Q: The target is YdaS, a putative transcriptional regulator from Escherichia coli: MKKENYSFKQACAVVGGQSAMARLLGVSPPSVNQWIKGVRQLPAERCPAIERATRGEVLCEELRPDIDWSYLRRSACCSQNMSVKQLNDSNKSSFDHT

The starting design is this nanobody: DVQLVESGGGLVQPGGSLRLSCAASGFISSLKLMGWFRQAPGKEREFIGAITIRSGFTYYAVSEKGRFTISRDNSKNTLYLQMNSLRPEDTAVYYCAAALRGSGGNYEPEGMAYWGQGTLVTVSS

Co-folded model of the target and the binder:
Amino acid sequence: MKKENYSFKQACAVVGGQSAMARLLGVSPPSVNQWIKGVRQLPAERCPAIERATRGEVLCEELRPDIDWSYLRRSACCSQNMSVKQLNDSNKSSFDHT
Amino acid sequence: DVQLVESGGGLVQPGGSLRLSCAASGFISSLKLMGWFRQAPGKEREFIGAITIRSGFTYYAVSEKGRFTISRDNSKNTLYLQMNSLRPEDTAVYYCAAALRGSGGNYEPEGMAYWGQGTLVTVSS
């Protein structure tokens, strides 16, 4: 059976209702309702905006617990030992070890 | 590192009222919500309702709408369950429970990180 996404339902209540959430996300109210009811899975890419809109009351980890948010947060950070400058300079020169 | 202690259970006549309390201590800032469950003999643990710690949003199981009220005293970290118009069918052990921030199973027993020991409510003539 489909289960409601209670964390997203909570997020909607925090921001003032389903219509308010739809406006904040730039989507239709039916889309919000479908995500609440679990008819469609809440897209992972929308979770950060929802977390921000709730001022951290509802977390990405709660909205989509099947997603490894700790890995995604780490991947969005700097790669390995290389700085942003080193990545930008890879066309001009390379690390001694690469 | 969160402890939950229920109190206020006892014997009450049909039609009566009872107020349960749940005192929370420890790392309260780690909690997303606190809620009430009950378990009658031979039955599964049943969700009653919950309140979110930060926003105070309350959610009730459909079957309990209208007779039970959940509230919280933020200054004392105490959760309350006001039960009115009690019936013999409400006889059960009542549990306070709490879910951690970051958990996905907010309103199911499996999503709760902490449980109290329970308080018995008996509704009988």

How does it sit on the target?

A: Its CDR2 loop lies against a target helix, with Thr52, Phe57 and Tyr59 covering the target's Tyr6, Lys9, Gln10 and Ala13, while the binder's Arg54 and Ser55 meet target Glu57. Lys32 in CDR1 forms a salt bridge with target Glu62 and a hydrogen bond with target Ser7. CDR3 reaches the target's Lys3, Tyr6, Ser7, Gly56, Leu59 and Glu62. Numbering is sequential along each chain, not by an antibody scheme. All structures and binding effects here are computed predictions, not laboratory measurements.

Q: Each candidate changes the reference, meaning the best binder so far. What does Asn106Tyr do?

A: It is expected to hurt. This CDR3 position gives up its hydrogen bond to target Ser7, and the tyrosine bonds to and rests against target Glu62. Binder Lys32 also lets go of that serine. The new contacts apparently do not compensate in this setting.

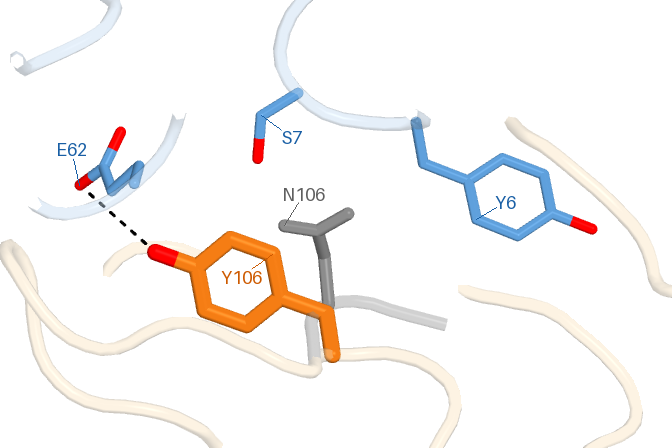
Asn106Tyr is shown with the old side chain gray, the new one orange, and target Tyr6, Ser7 and Glu62 blue. Throughout, dashed lines are the polar contacts of just the one model drawn; only those that persist from model to model count as bonds in the text.

Q: And Gly105Tyr + Asn106Tyr?

A: This candidate is less likely to bind, by the model. Tyr105 reaches target Pro65, where glycine had no lasting contact, and Tyr106 again takes target Glu62. But the binder shifts, and its Thr52 and Arg101 lose contacts with target Gln10 and Gly56.

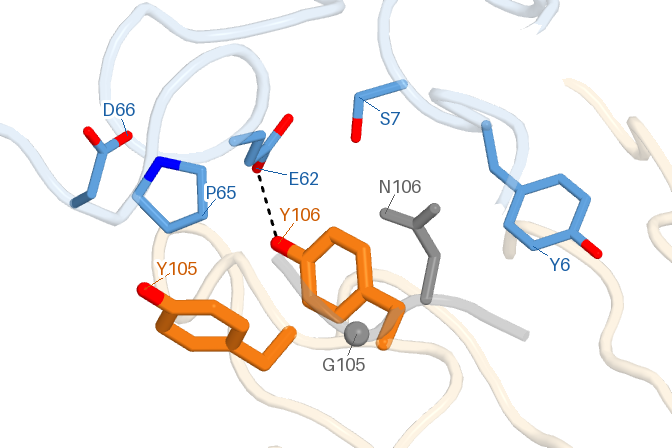
Gly105Tyr + Asn106Tyr is shown near target Ser7, Glu62 and Pro65.

Q: What about Asn106Tyr + Tyr107Asp?

A: The pair is predicted to destabilize the complex greatly. The original residues held target Ser7 and Tyr6. With both replaced, the binder cannot be placed reliably, so there are no new contacts to interpret.

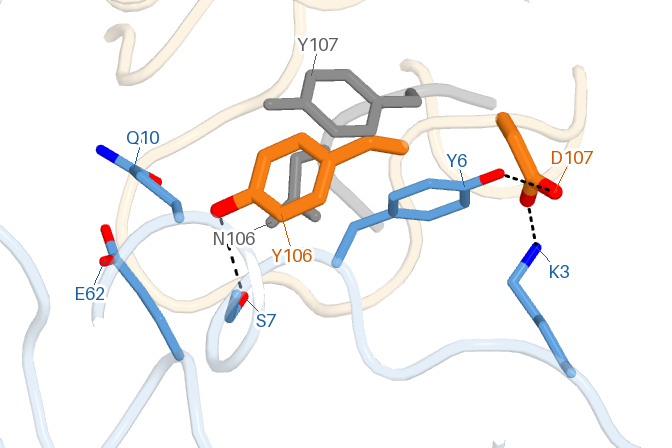
Asn106Tyr + Tyr107Asp appears with target Lys3, Tyr6, Ser7 and Glu62.

Q: How does Lys32Tyr + Arg54Lys fare, in CDR1 and CDR2?

A: It is computed to be highly unfavorable, and no dependable arrangement emerges. Tyrosine cannot reproduce the salt bridge from Lys32 to target Glu62. That is a plausible cause, though Arg54, which lay against target Glu57, changes too.

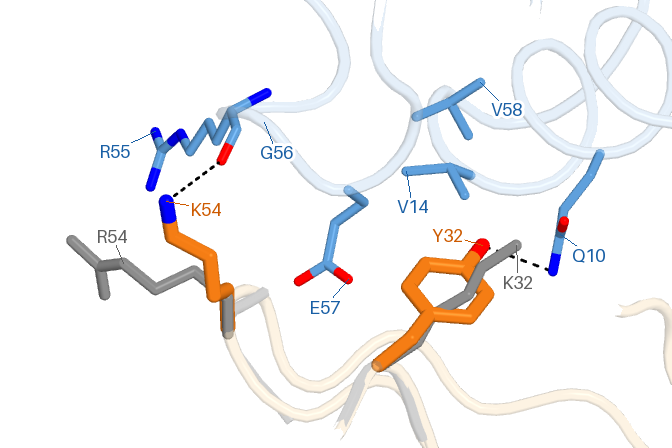
Lys32Tyr + Arg54Lys is shown near target Gln10 and Glu57, with the old binder laid onto the new pose.

Q: Back in CDR3, what of Gly104Val + Tyr107Met?

A: Predicted binding is about unchanged, so the reference stays. Valine settles against target Pro65, which glycine only grazed, and methionine takes over the contact with target Tyr6. That contact seems not to require an aromatic ring.

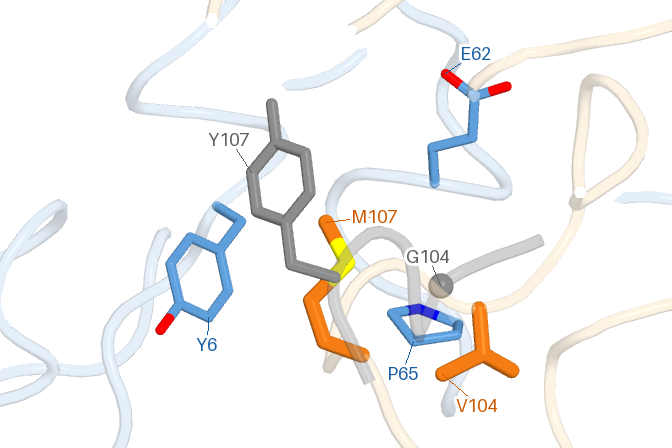
Gly104Val + Tyr107Met is drawn with target Tyr6, Glu62 and Pro65.

Q: And Arg54Lys + Met112Tyr?

A: Together they are expected to hurt. Lysine only brushes target Glu57, where arginine packed, and the binder sits differently. Position 112 in CDR3 has no consistent target contact before or after, so any effect from it is probably indirect.

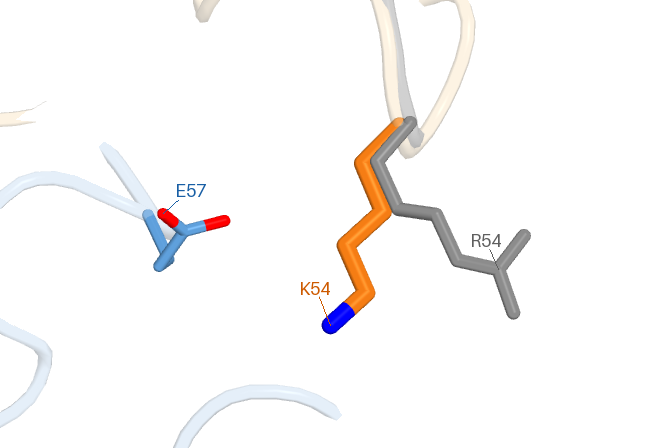
Arg54Lys is shown beside target Glu57, with the old binder overlaid on the new pose.

Q: What does Ser55His do by itself?

A: It makes the nanobody far less likely to bind, by the model. Serine formed a hydrogen bond with target Glu57, whereas the histidine variant has no trustworthy placement. The ring may be too bulky for this part of CDR2.

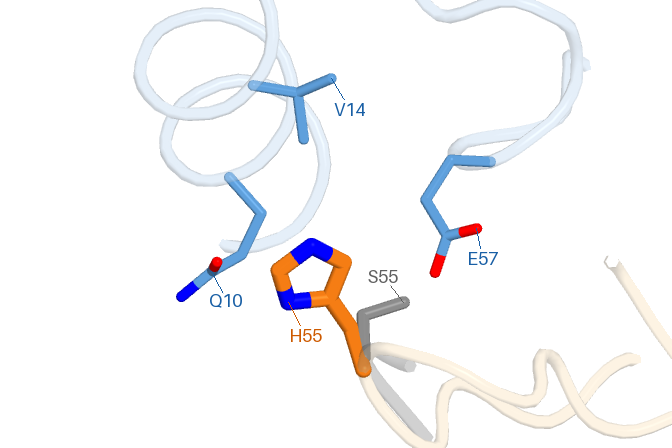
Ser55His appears with target Gln10, Val14 and Glu57, with the old binder laid onto the new pose.

Q: How about Asn106Pro + Tyr107Asp?

A: The combination is computed to be unfavorable. Both new residues lie against target Tyr6, but proline cannot supply asparagine's hydrogen bond to target Ser7, and binder Lys32 loses its own bond there. Proline may also constrain the loop awkwardly.

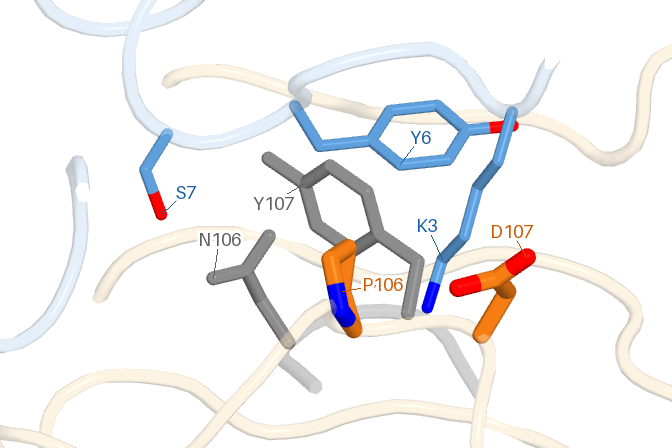
Asn106Pro + Tyr107Asp is shown with target Lys3, Tyr6 and Ser7.

Q: And Ser103Asn, also in CDR3?

A: It is predicted to destabilize the complex severely, leaving the binder's position uncertain. Serine hardly reached target Glu62, so the contacts do not explain an effect this large.

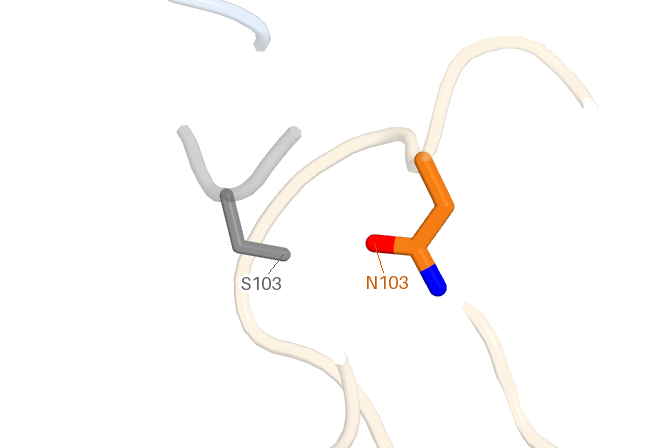
Ser103Asn is shown with the old binder overlaid on the new pose and no target residue near enough to draw.

Q: What happens with Gly105Tyr + Tyr107Asp?

A: This candidate is more likely to bind, by the model, and becomes the reference. Tyr105 adds packing against target Pro65, a good partner for an aromatic ring. Asp107 keeps the contact with target Tyr6 and adds a salt bridge to target Lys3. Elsewhere, binder Val62 meets target Glu4, and binder Arg101 bonds to the backbone of target Glu57. This comparison cannot divide the credit between the changes.

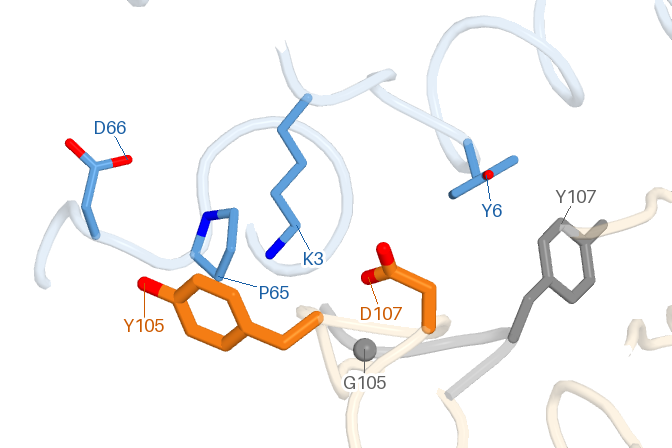
Gly105Tyr + Tyr107Asp is drawn with target Lys3, Tyr6, Pro65 and Asp66.

Q: On that reference, what does Arg54Lys do?

A: It is computed to be roughly neutral and is not kept. Lysine preserves the positive charge and rests against target Glu57, which arginine only skims in this reference. Binder Tyr105 gains a hydrogen bond to the backbone of target Asp66, while binder Asn106 loses its bond to target Ser7.

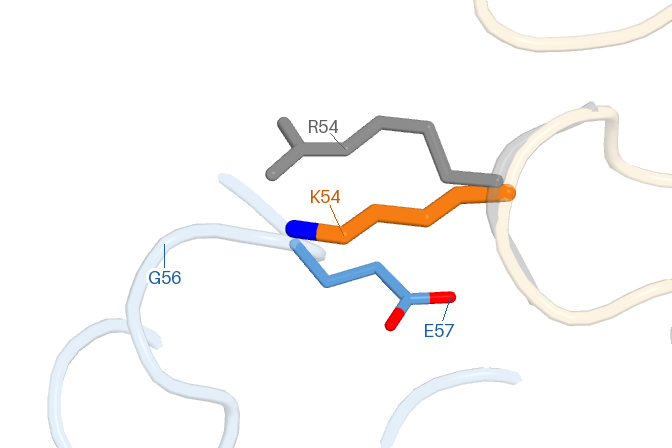
Arg54Lys appears beside target Gly56 and Glu57.

Q: And Tyr59Gly, in CDR2?

A: It is expected to hurt badly. The ring that lay against target Tyr6 is gone, replaced by a backbone hydrogen bond. Binder Thr52 and Phe57 also lose their packing on target Gln10 and Lys9, suggesting that the tyrosine helps seat the loop along the helix.

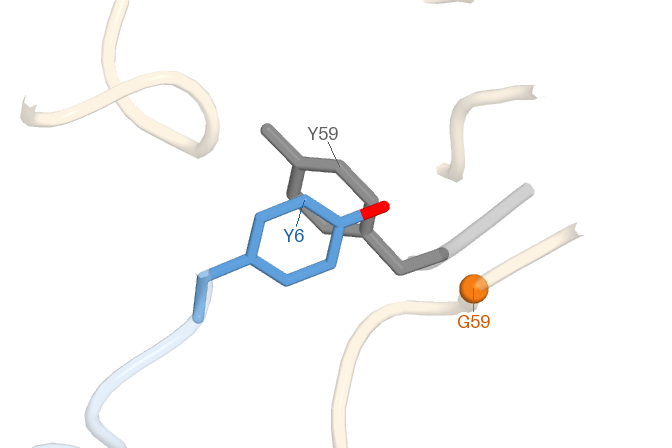
Tyr59Gly is shown next to target Tyr6.

Q: What about Asp107Val?

A: The change is computed to be strongly unfavorable. Valine still touches target Tyr6 but has no charge to pair with target Lys3, a likely reason for the drop. The binder shifts, and its Phe27 and Ser29 pick up contacts near the target's C-terminus that evidently do not make up the loss.

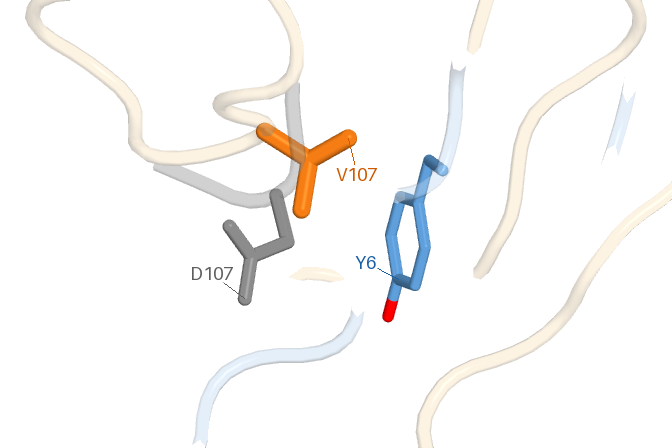
Asp107Val is drawn with target Tyr6, with the old binder laid onto the new pose.

Q: How does Tyr105Val + Asp107Phe compare?

A: It is less likely to bind, by the model. Both new side chains gather on target Tyr6, giving up the packing on target Pro65 and the salt bridge to target Lys3. Hydrophobic contact there seems a poor substitute.

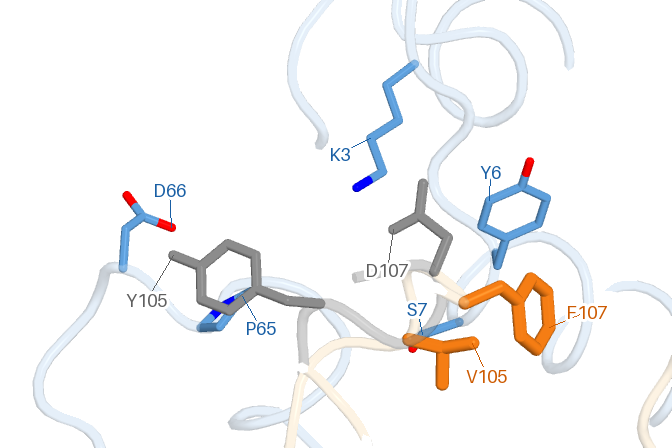
Tyr105Val + Asp107Phe appears with target Lys3, Tyr6 and Pro65.

Q: What does Asn106Tyr do between Tyr105 and Asp107?

A: Here it is predicted to stabilize the complex, and it is carried forward. As before, it trades target Ser7 for a hydrogen bond and packing with target Glu62. Binder Arg54 gains a salt bridge to target Glu57, and the backbone of framework Tyr60 bonds to target Tyr6. The same change was computed to be unfavorable alone or with just one of these neighbors, so its benefit appears to depend on both.

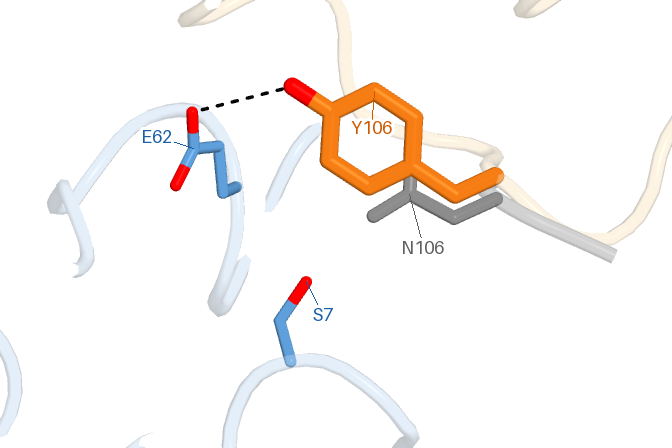
Asn106Tyr is shown with target Ser7 and Glu62.

Q: From there, what of Arg54Lys + Tyr105Ile?

A: The pair is expected to hurt greatly. Lysine stays against target Glu57 but without the salt bridge, and isoleucine loses tyrosine's hold on target Pro65 and the Asp66 backbone. The earlier neutral result for Arg54Lys points toward position 105, but it came from a different reference.

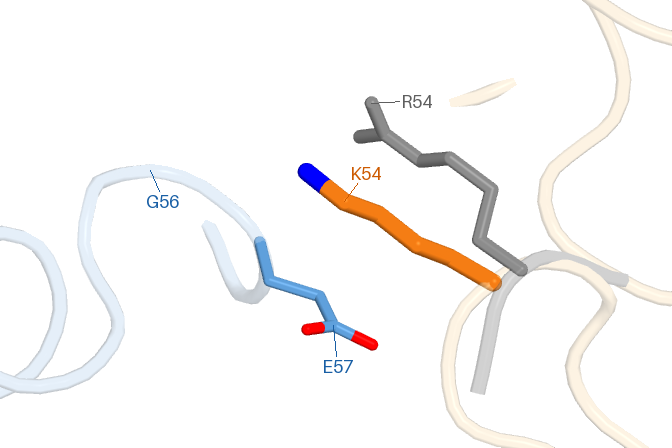
The Arg54Lys change is drawn beside target Gly56 and Glu57.

Q: And Arg54Asn alone?

A: It is about as likely to bind, by the model, and the reference stands. Asparagine gives up the salt bridge and scarcely reaches target Glu57, while CDR3 gains contacts with target Lys85 and Asn88. Either the bridge matters little or these contacts offset its loss.

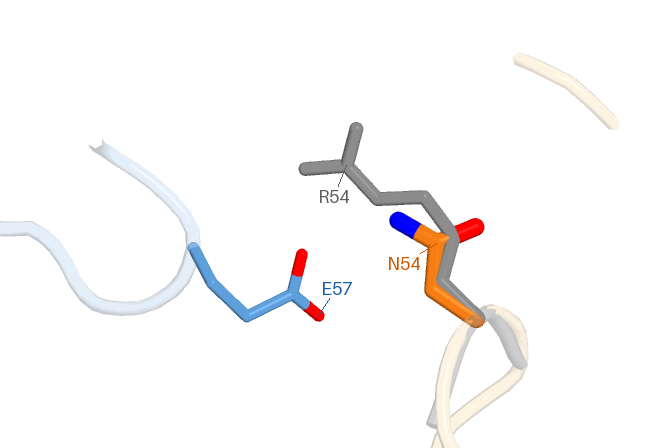
Arg54Asn appears near target Glu57, with the old binder overlaid on the new pose.

Q: What does Asp107Asn do?

A: It is predicted to destabilize the complex. Asparagine is similar in size and still lies against target Tyr6, but the salt bridge to target Lys3 disappears. Together with the valine result, this suggests that the negative charge matters.

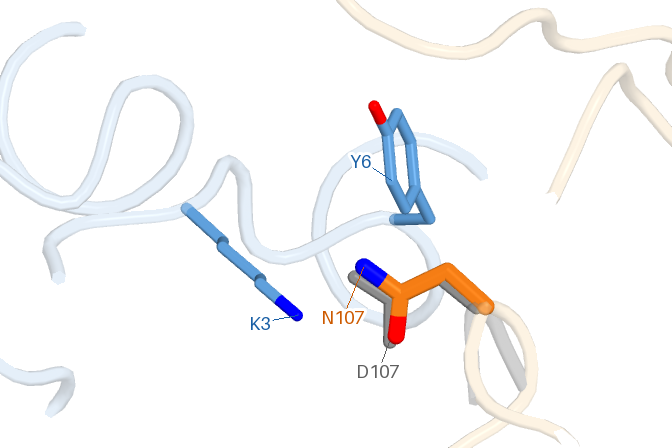
Asp107Asn is shown with target Lys3 and Tyr6.

Q: And Ser55Asp?

A: It is expected to help slightly and joins the reference. Aspartate keeps the hydrogen bond that serine makes to target Gln10 in this background, but brings a like charge close to target Glu57. The contacts do not explain the small gain.

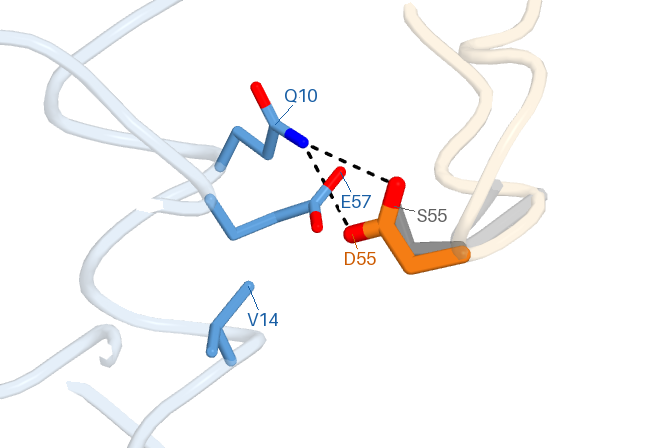
Ser55Asp is drawn with target Gln10, Val14 and Glu57.

Q: Which candidate comes out best overall?

A: The one carrying Ser55Asp + Gly105Tyr + Asn106Tyr + Tyr107Asp. It is far more likely to bind than the start, by the model, although confidence in its interface is only moderate. Its sequence is: DVQLVESGGGLVQPGGSLRLSCAASGFISSLKLMGWFRQAPGKEREFIGAITIRDGFTYYAVSEKGRFTISRDNSKNTLYLQMNSLRPEDTAVYYCAAALRGSGYYDEPEGMAYWGQGTLVTVSS

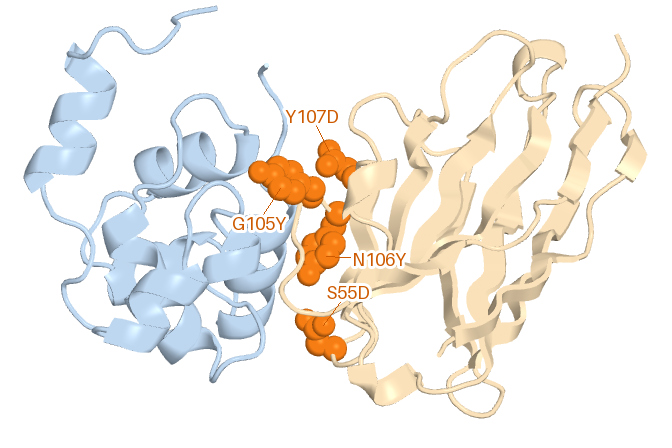
The whole final complex is shown with the target pale blue, the binder pale orange, and side chains that differ from the start as orange spheres.

Q: So what does this target want from a binder?

A: The predictions favor a CDR3 whose residues work together: tyrosine at 105 against target Pro65, tyrosine at 106 bonded to target Glu62, and aspartate at 107 joining binder Glu108 at target Lys3. They also favor keeping the binder's aromatic Tyr59 on target Tyr6, with Phe57 along the same helix and the positive Lys32 paired with target Glu62. Binder position 55 suits a small polar side chain, serine or aspartate, while 54 tolerates lysine or asparagine as single changes.

The predictions argue against removing the ring at binder position 59, neutralizing Asp107, or placing histidine at 55 or asparagine at 103. They also disfavor Tyr106 without both Tyr105 and Asp107, so that stretch of the loop is best judged as a unit.